The target was a DUF4325 domain-containing protein: MSKLKYDFAKEFTDTPGPRYKKLGSFSGEEFREILRDLLKRYEKIEIDGSGIRSSFSPSFLSEAFSPLCQEMGEEYFFDRVSLISSKNPKLKEKFEFYSKNLQ

The starting binder was a nanobody, numbered here sequentially along its chain: QVQLVESGGGLVQSGDSLRLSCTASGRDFSMYTIGWYRQAPGKRRELVADIRISGTKAYADSVKGRFTISRDNTKDTVYLQMNSLKPEDTAVYYCNAVHLRAKESYWGKGTQVTVSS

The predicted pose of the binder on its target:
Amino acid sequence: MSKLKYDFAKEFTDTPGPRYKKLGSFSGEEFREILRDLLKRYEKIEIDGSGIRSSFSPSFLSEAFSPLCQEMGEEYFFDRVSLISSKNPKLKEKFEFYSKNLQ
Amino acid sequence: QVQLVESGGGLVQSGDSLRLSCTASGRDFSMYTIGWYRQAPGKRRELVADIRISGTKAYADSVKGRFTISRDNTKDTVYLQMNSLKPEDTAVYYCNAVHLRAKESYWGKGTQVTVSS
Repeated sequence: MSKLKYDFAKEFTDTPGPRYKKLGSFSGEEFREILRDLLKRYEKIEIDGSGIRSSFSPSFLSEAFSPLCQEMGEEYFFDRVSLISSKNPKLKEKFEFYSKNLQ
Repeated sequence: QVQLVESGGGLVQSGDSLRLSCTASGRDFSMYTIGWYRQAPGKRRELVADIRISGTKAYADSVKGRFTISRDNTKDTVYLQMNSLKPEDTAVYYCNAVHLRAKESYWGKGTQVTVSS
């Protein structure tokens, strides 16, 4: 139906948090819940991570994305969801790796 | 906590324009994604257009180029300019305000748009 450019820093946080909600604010678990809701509303979602002041940890990426990737299947998940950064060109590669590999 | 009131609906002819307004009462209207949805009889409610807190806009393919969403946070109002209306645009149009992190979603009562051929 529609495509979304999601500004991660403005809409969620500029300092991504830990793996689970119980470990702290702005967790990968919390973002997974947000992404699940976004997937109900938009056909494609490009998450722009350029605005963060820190980095996306492996544990954040794994928790936010891997369960959905497993549920949807890799081909369909990556067709609908991407994470990119103009400041960190390698972020897309990390996103794809940790979406496929629960850490 | 957020109350939404839609206005601007009505009966028009194919090719006409209408401008819908959604005015919010409550706090932090700028902290919400505001969108227009529509529901025709016997059909599911569908997203027409929304505008995020970042200012990013999204449109359904069926309305791209004809509809324009805009936001005035000083008036707590979101507008949907609907040009080149078609009978297929006939529906009840609903305003929706969403704060995903807070898990808040509010709906207006809707405004009828009817486009005659």

The binder's CDR2 lay against the target's strand residues L4 to Y6, its helical K10 and E11, and Y42 in a loop. CDR3 reached target F12, F26, E30, I34, L38 and R41. All structures and changes in binding were computed, and none was confirmed by measurement. Each variant was made from, and compared with, the best design so far, called the template.

The first variant combined R to W at position 101 with K to N at position 103. In CDR3, R101 had packed against target F12, F26 and I34 and formed a salt bridge with E30, while K103 sat near the like-charged target K21. The pair yielded a looser predicted binder, with no reliable pose. Losing the salt bridge may have outweighed any relief of repulsion.

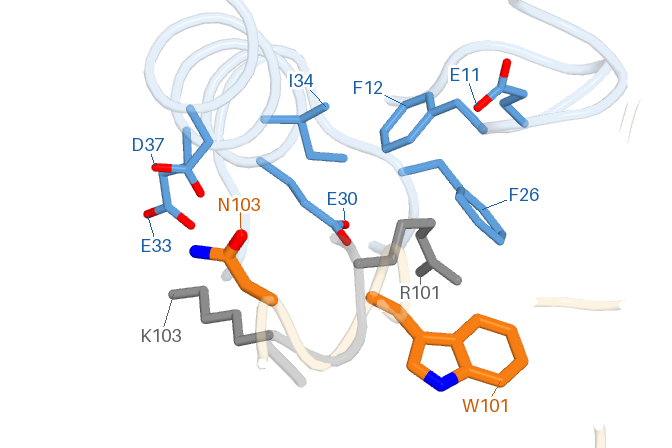
R to W at position 101 and K to N at position 103, overlaid on the template's pose, with old side chains gray, new ones orange and target residues, including F12, F26 and E30, blue. Throughout, dashed lines are the polar contacts of just the one model drawn; the text goes by what most predictions agree on, which may be fewer bonds.

R to W at position 101 was next paired with D to E at position 50, where the CDR2 aspartate had hydrogen-bonded to target Y42. Binding was predicted to worsen, and again the binder could not be placed with confidence. The shared tryptophan was suspect, though never tested alone.

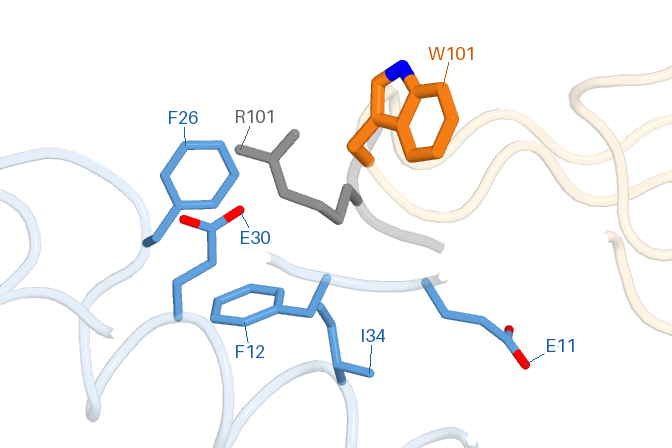
R to W at position 101, overlaid on the template's pose near target F12, F26 and E30.

A to V at position 58 enlarged a CDR2 residue that had only grazed target K3 and Y42. Predicted affinity rose, and this variant became the template. Valine packed against target L4 and Y42, probably filling hydrophobic space that alanine left empty. Binder D61 also reached target M1, while CDR3 contacts shifted.

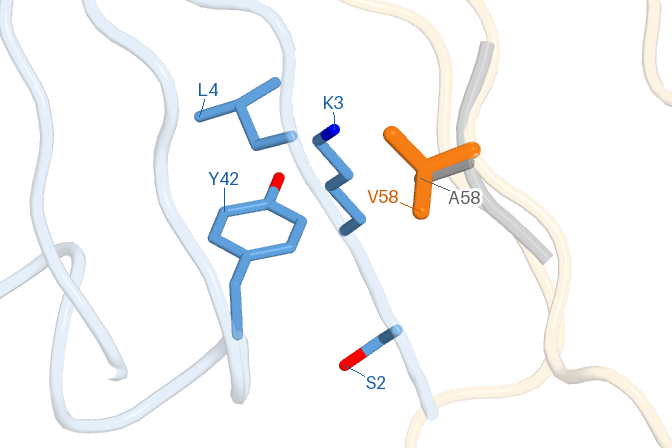
A to V at position 58, beside target L4 and Y42.

S to G at position 54 came with V to T at position 58. S54 had touched target K10 and hydrogen-bonded to E11, and V58 had rested on L4 and Y42. Modelled engagement faded sharply, leaving no dependable pose. Removing one hydroxyl and introducing another at a hydrophobic contact could both have been costly.

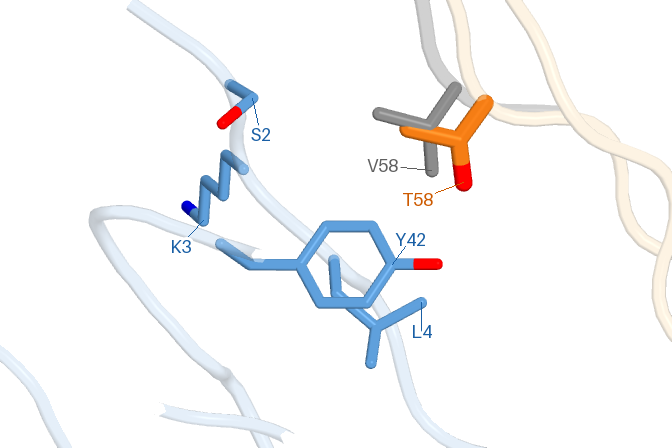
V to T at position 58, beside target L4 and Y42.

H to N at position 99 and S to N at position 105 changed CDR3 residues with no steady target contact. The variant was predicted to bind better and became the template. N105 merely brushed target R41, but binder L100 traded target E11 for I34 and D37, and R101 gained packing on F12. The loop may have settled differently, through either substitution.

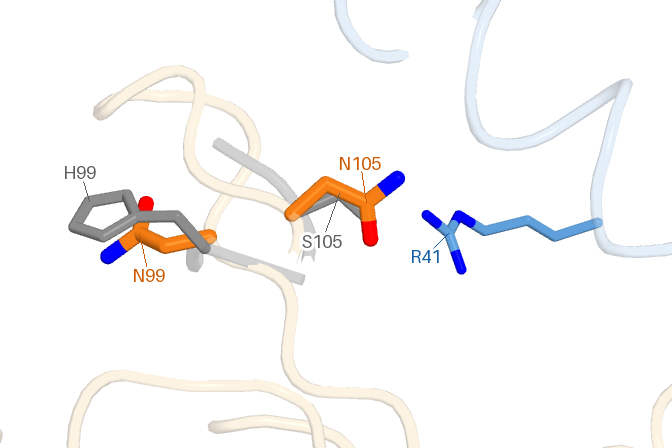
H to N at position 99 and S to N at position 105, with target R41.

R to F at position 52 replaced a CDR2 arginine that packed on target L4, salt-bridged E11 and hydrogen-bonded to Y42. This gave a looser predicted binder. The ring touched all three, and the backbone of binder I53 and S54 gained hydrogen bonds to E11. However, binder L47 and D50 lost packing on Y42, and Y37 lost its hydrogen bond to target R41. Here the ring apparently did not repay the lost interactions.

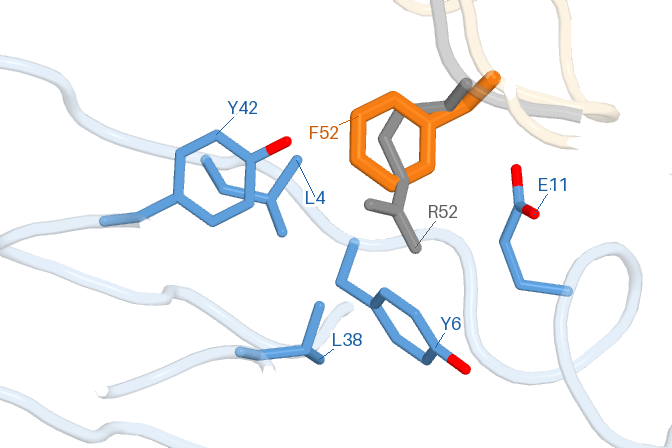
R to F at position 52, among target L4, E11, L38 and Y42.

T to S at position 33 accompanied R to Y at position 101. T33, in CDR1, had skimmed target E11 and Y42, while R101 held its aromatic contacts and its bridge to E30. The computed result was worse binding. Tyrosine kept the packing but not the bridge, which binder K103 took over, and binder S54 lost contacts with E11. Packing alone seemed insufficient at 101, although S33 may have contributed.

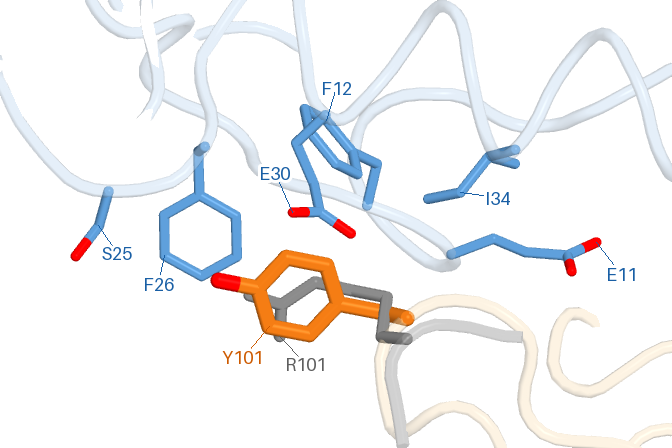
R to Y at position 101, near target F12, F26, E30 and I34.

R to F at position 52 returned with L to F at position 100. R52 had bonded to target E11 and Y42, and L100 had lain against I34, D37 and L38. Predicted affinity was higher, and both substitutions entered the template. F100 extended to target R41, F52 now reached L38, and the backbone bonds to E11 reappeared. Since F52 alone had been unfavorable, F100 made the difference, perhaps by completing a hydrophobic cluster around L38.

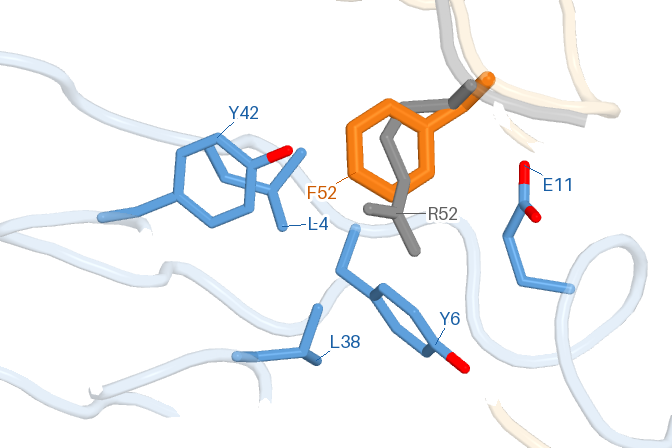
R to F at position 52, with target L4, E11, L38 and Y42.

D to E at position 50 was then combined with R to L at position 101. D50 by now salt-bridged target R41 besides bonding to Y42, and R101 still paired with E30. Predicted engagement fell steeply, and no credible pose emerged. Leucine could not pair with E30, and the longer glutamate may have misplaced its carboxylate.

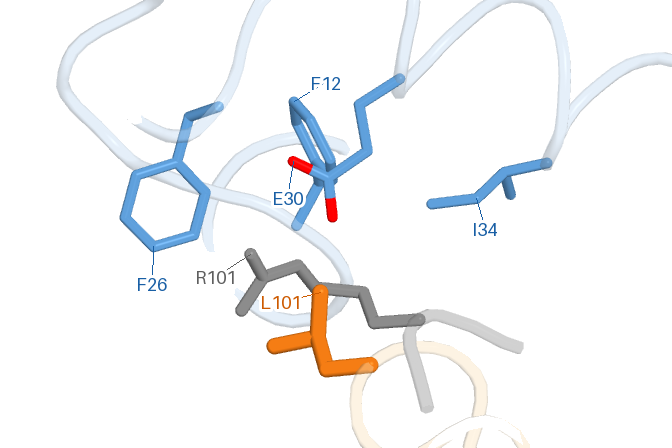
R to L at position 101, overlaid on the template's pose near target F12, F26 and E30.

F to G at position 52 and F to Y at position 100 altered both rings flanking target L38. The variant was predicted to bind far worse, and its placement was uncertain. Glycine presumably left a cavity over target L4 and Y42, so the effect of the tyrosine could not be judged separately.

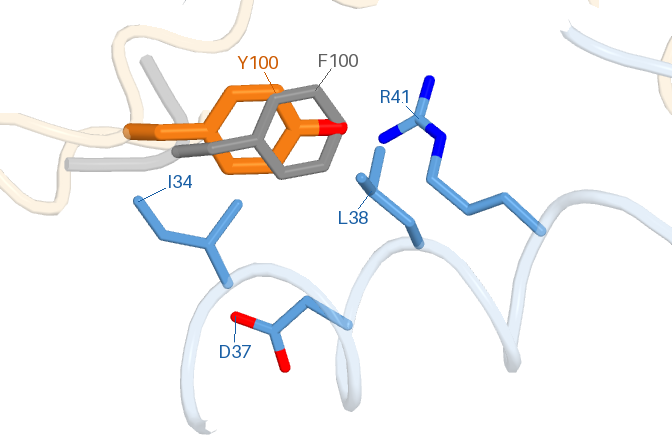
F to Y at position 100, overlaid on the template's pose near target I34, D37, L38 and R41.

I to M at position 34 in CDR1 and E to L at position 104 in CDR3 involved binder residues lacking steady target contact. They yielded a tighter predicted binder, which became the template. Neither new side chain engaged the target, so the contacts did not explain the gain.

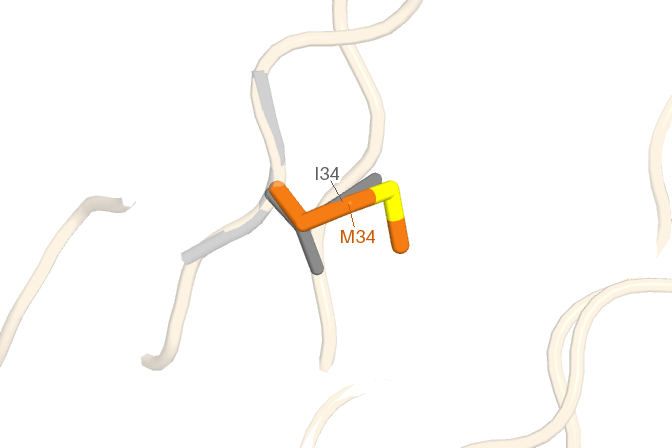
I to M at binder position 34, with no target residue close enough to draw.

S to E at position 30 came with T to S at position 56. Binder S30 had no lasting contact, and T56 in CDR2 lightly touched target L4 and K5. Essentially no change in binding was predicted, so the template was kept. S56 hydrogen-bonded to the K5 backbone and binder V58 reached target S2, apparently to little effect.

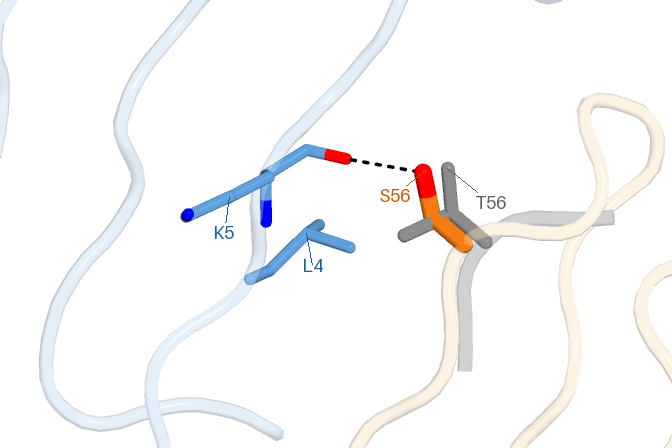
T to S at position 56, beside target L4 and K5.

K to E at position 57 reversed the charge of a CDR2 residue that did not steadily touch the target. Predicted affinity stayed about the same, and the template stood. E57 likewise made no contact, which probably explained the tolerance, although binder D61 lost its packing on target M1.

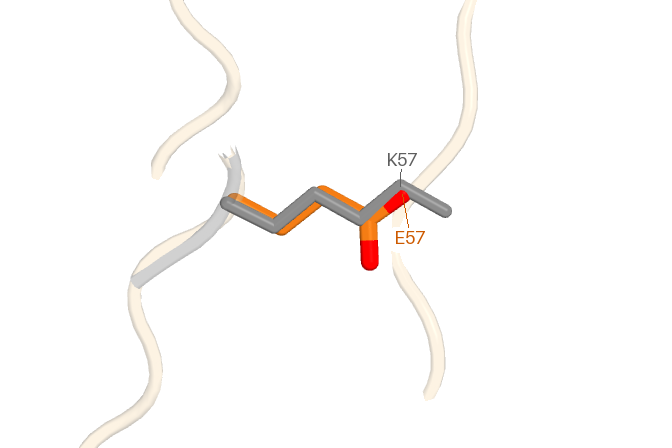
K to E at position 57, with no target residue close enough to draw.

M to L at position 31, a CDR1 site without steady contact, was paired with F to L at position 100, whose ring spanned target I34, D37, L38 and R41. Modelled engagement dropped greatly. Leucine at 100 missed R41, while binder F52 lost L38 and D50 lost packing on Y42. This echoed the earlier variant with F52 and L100, suggesting that F52 relied on the second ring.

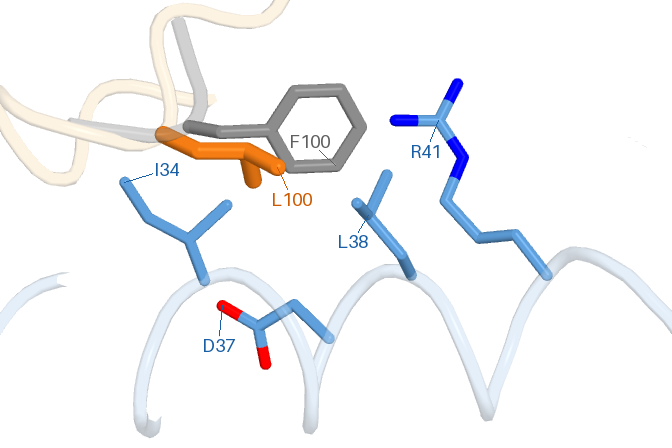
F to L at position 100, against target I34, D37, L38 and R41.

T to S at position 56, bordering target L4 and K5, was tried with A to L at position 102, a CDR3 site with no persistent contact. The variant was predicted to bind no differently and was not adopted. S56 again bonded to the K5 backbone, and L102 found nothing on the target to pack against.

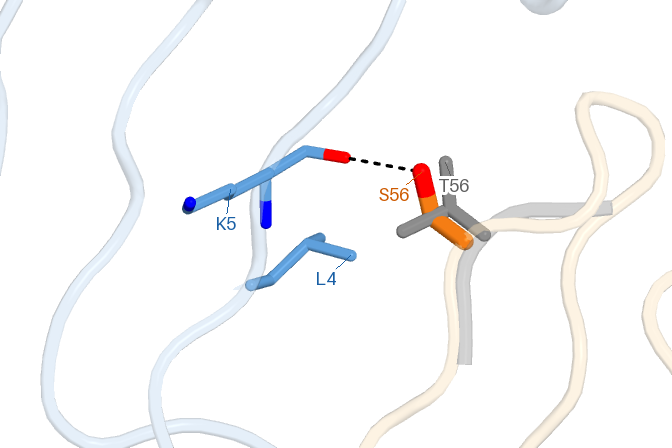
T to S at position 56, next to target L4 and K5.

M to K at position 31, clear of the interface, also accompanied T to S at position 56, by target K5. The predicted binder was equivalent to the template, which was retained. The backbone bond recurred and K31 made no steady contact. This tolerance at 31 pointed to position 100 as the likelier cause of the earlier large loss.

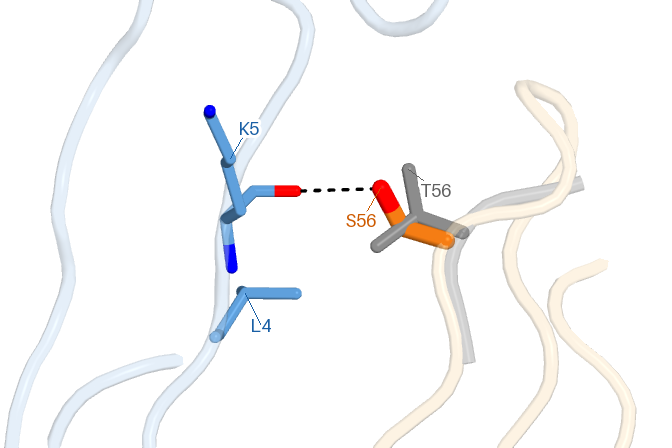
T to S at position 56, alongside target L4 and K5.

The best design carried M34, F52, V58, N99, F100, L104 and N105. It had a confidently modelled interface and was predicted to bind far better than the starting nanobody: QVQLVESGGGLVQSGDSLRLSCTASGRDFSMYTMGWYRQAPGKRRELVADIFISGTKVYADSVKGRFTISRDNTKDTVYLQMNSLKPEDTAVYYCNAVNFRAKLNYWGKGTQVTVSS

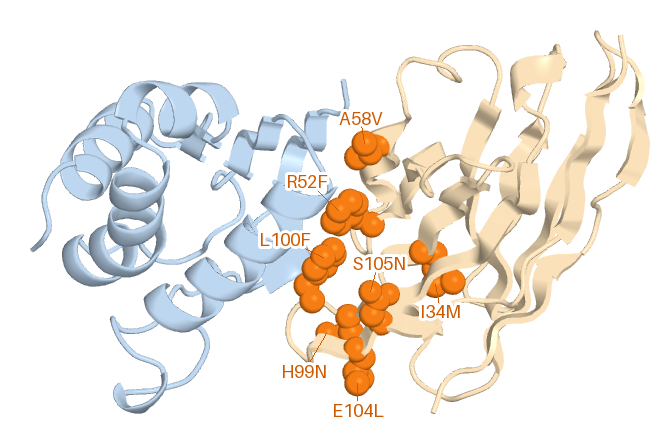
The final complex, with the target pale blue, the binder pale orange and side chains that differ from the start as orange spheres.

The predictions favored a hydrophobic center covering target L4, I34, L38 and Y42, supplied by valine at binder position 58 and phenylalanines at 52 and 100. Around it they favored matched polar partners: binder D50 for target R41 and Y42, S54 and the neighboring backbone for E11, and R101, whose long side chain packed on F12 and F26 while pairing with E30. Binder Y37 and N96 added hydrogen bonds to R41.

The predictions disfavored F52 without F100, along with every variant that replaced R101, lengthened D50, put glycine at 52 or 54, or made 58 polar, although those substitutions were only tested in pairs. The extra hydrogen bond from position 56 brought no predicted gain, and positions 30, 57 and 102, off the interface, tolerated the changes tried.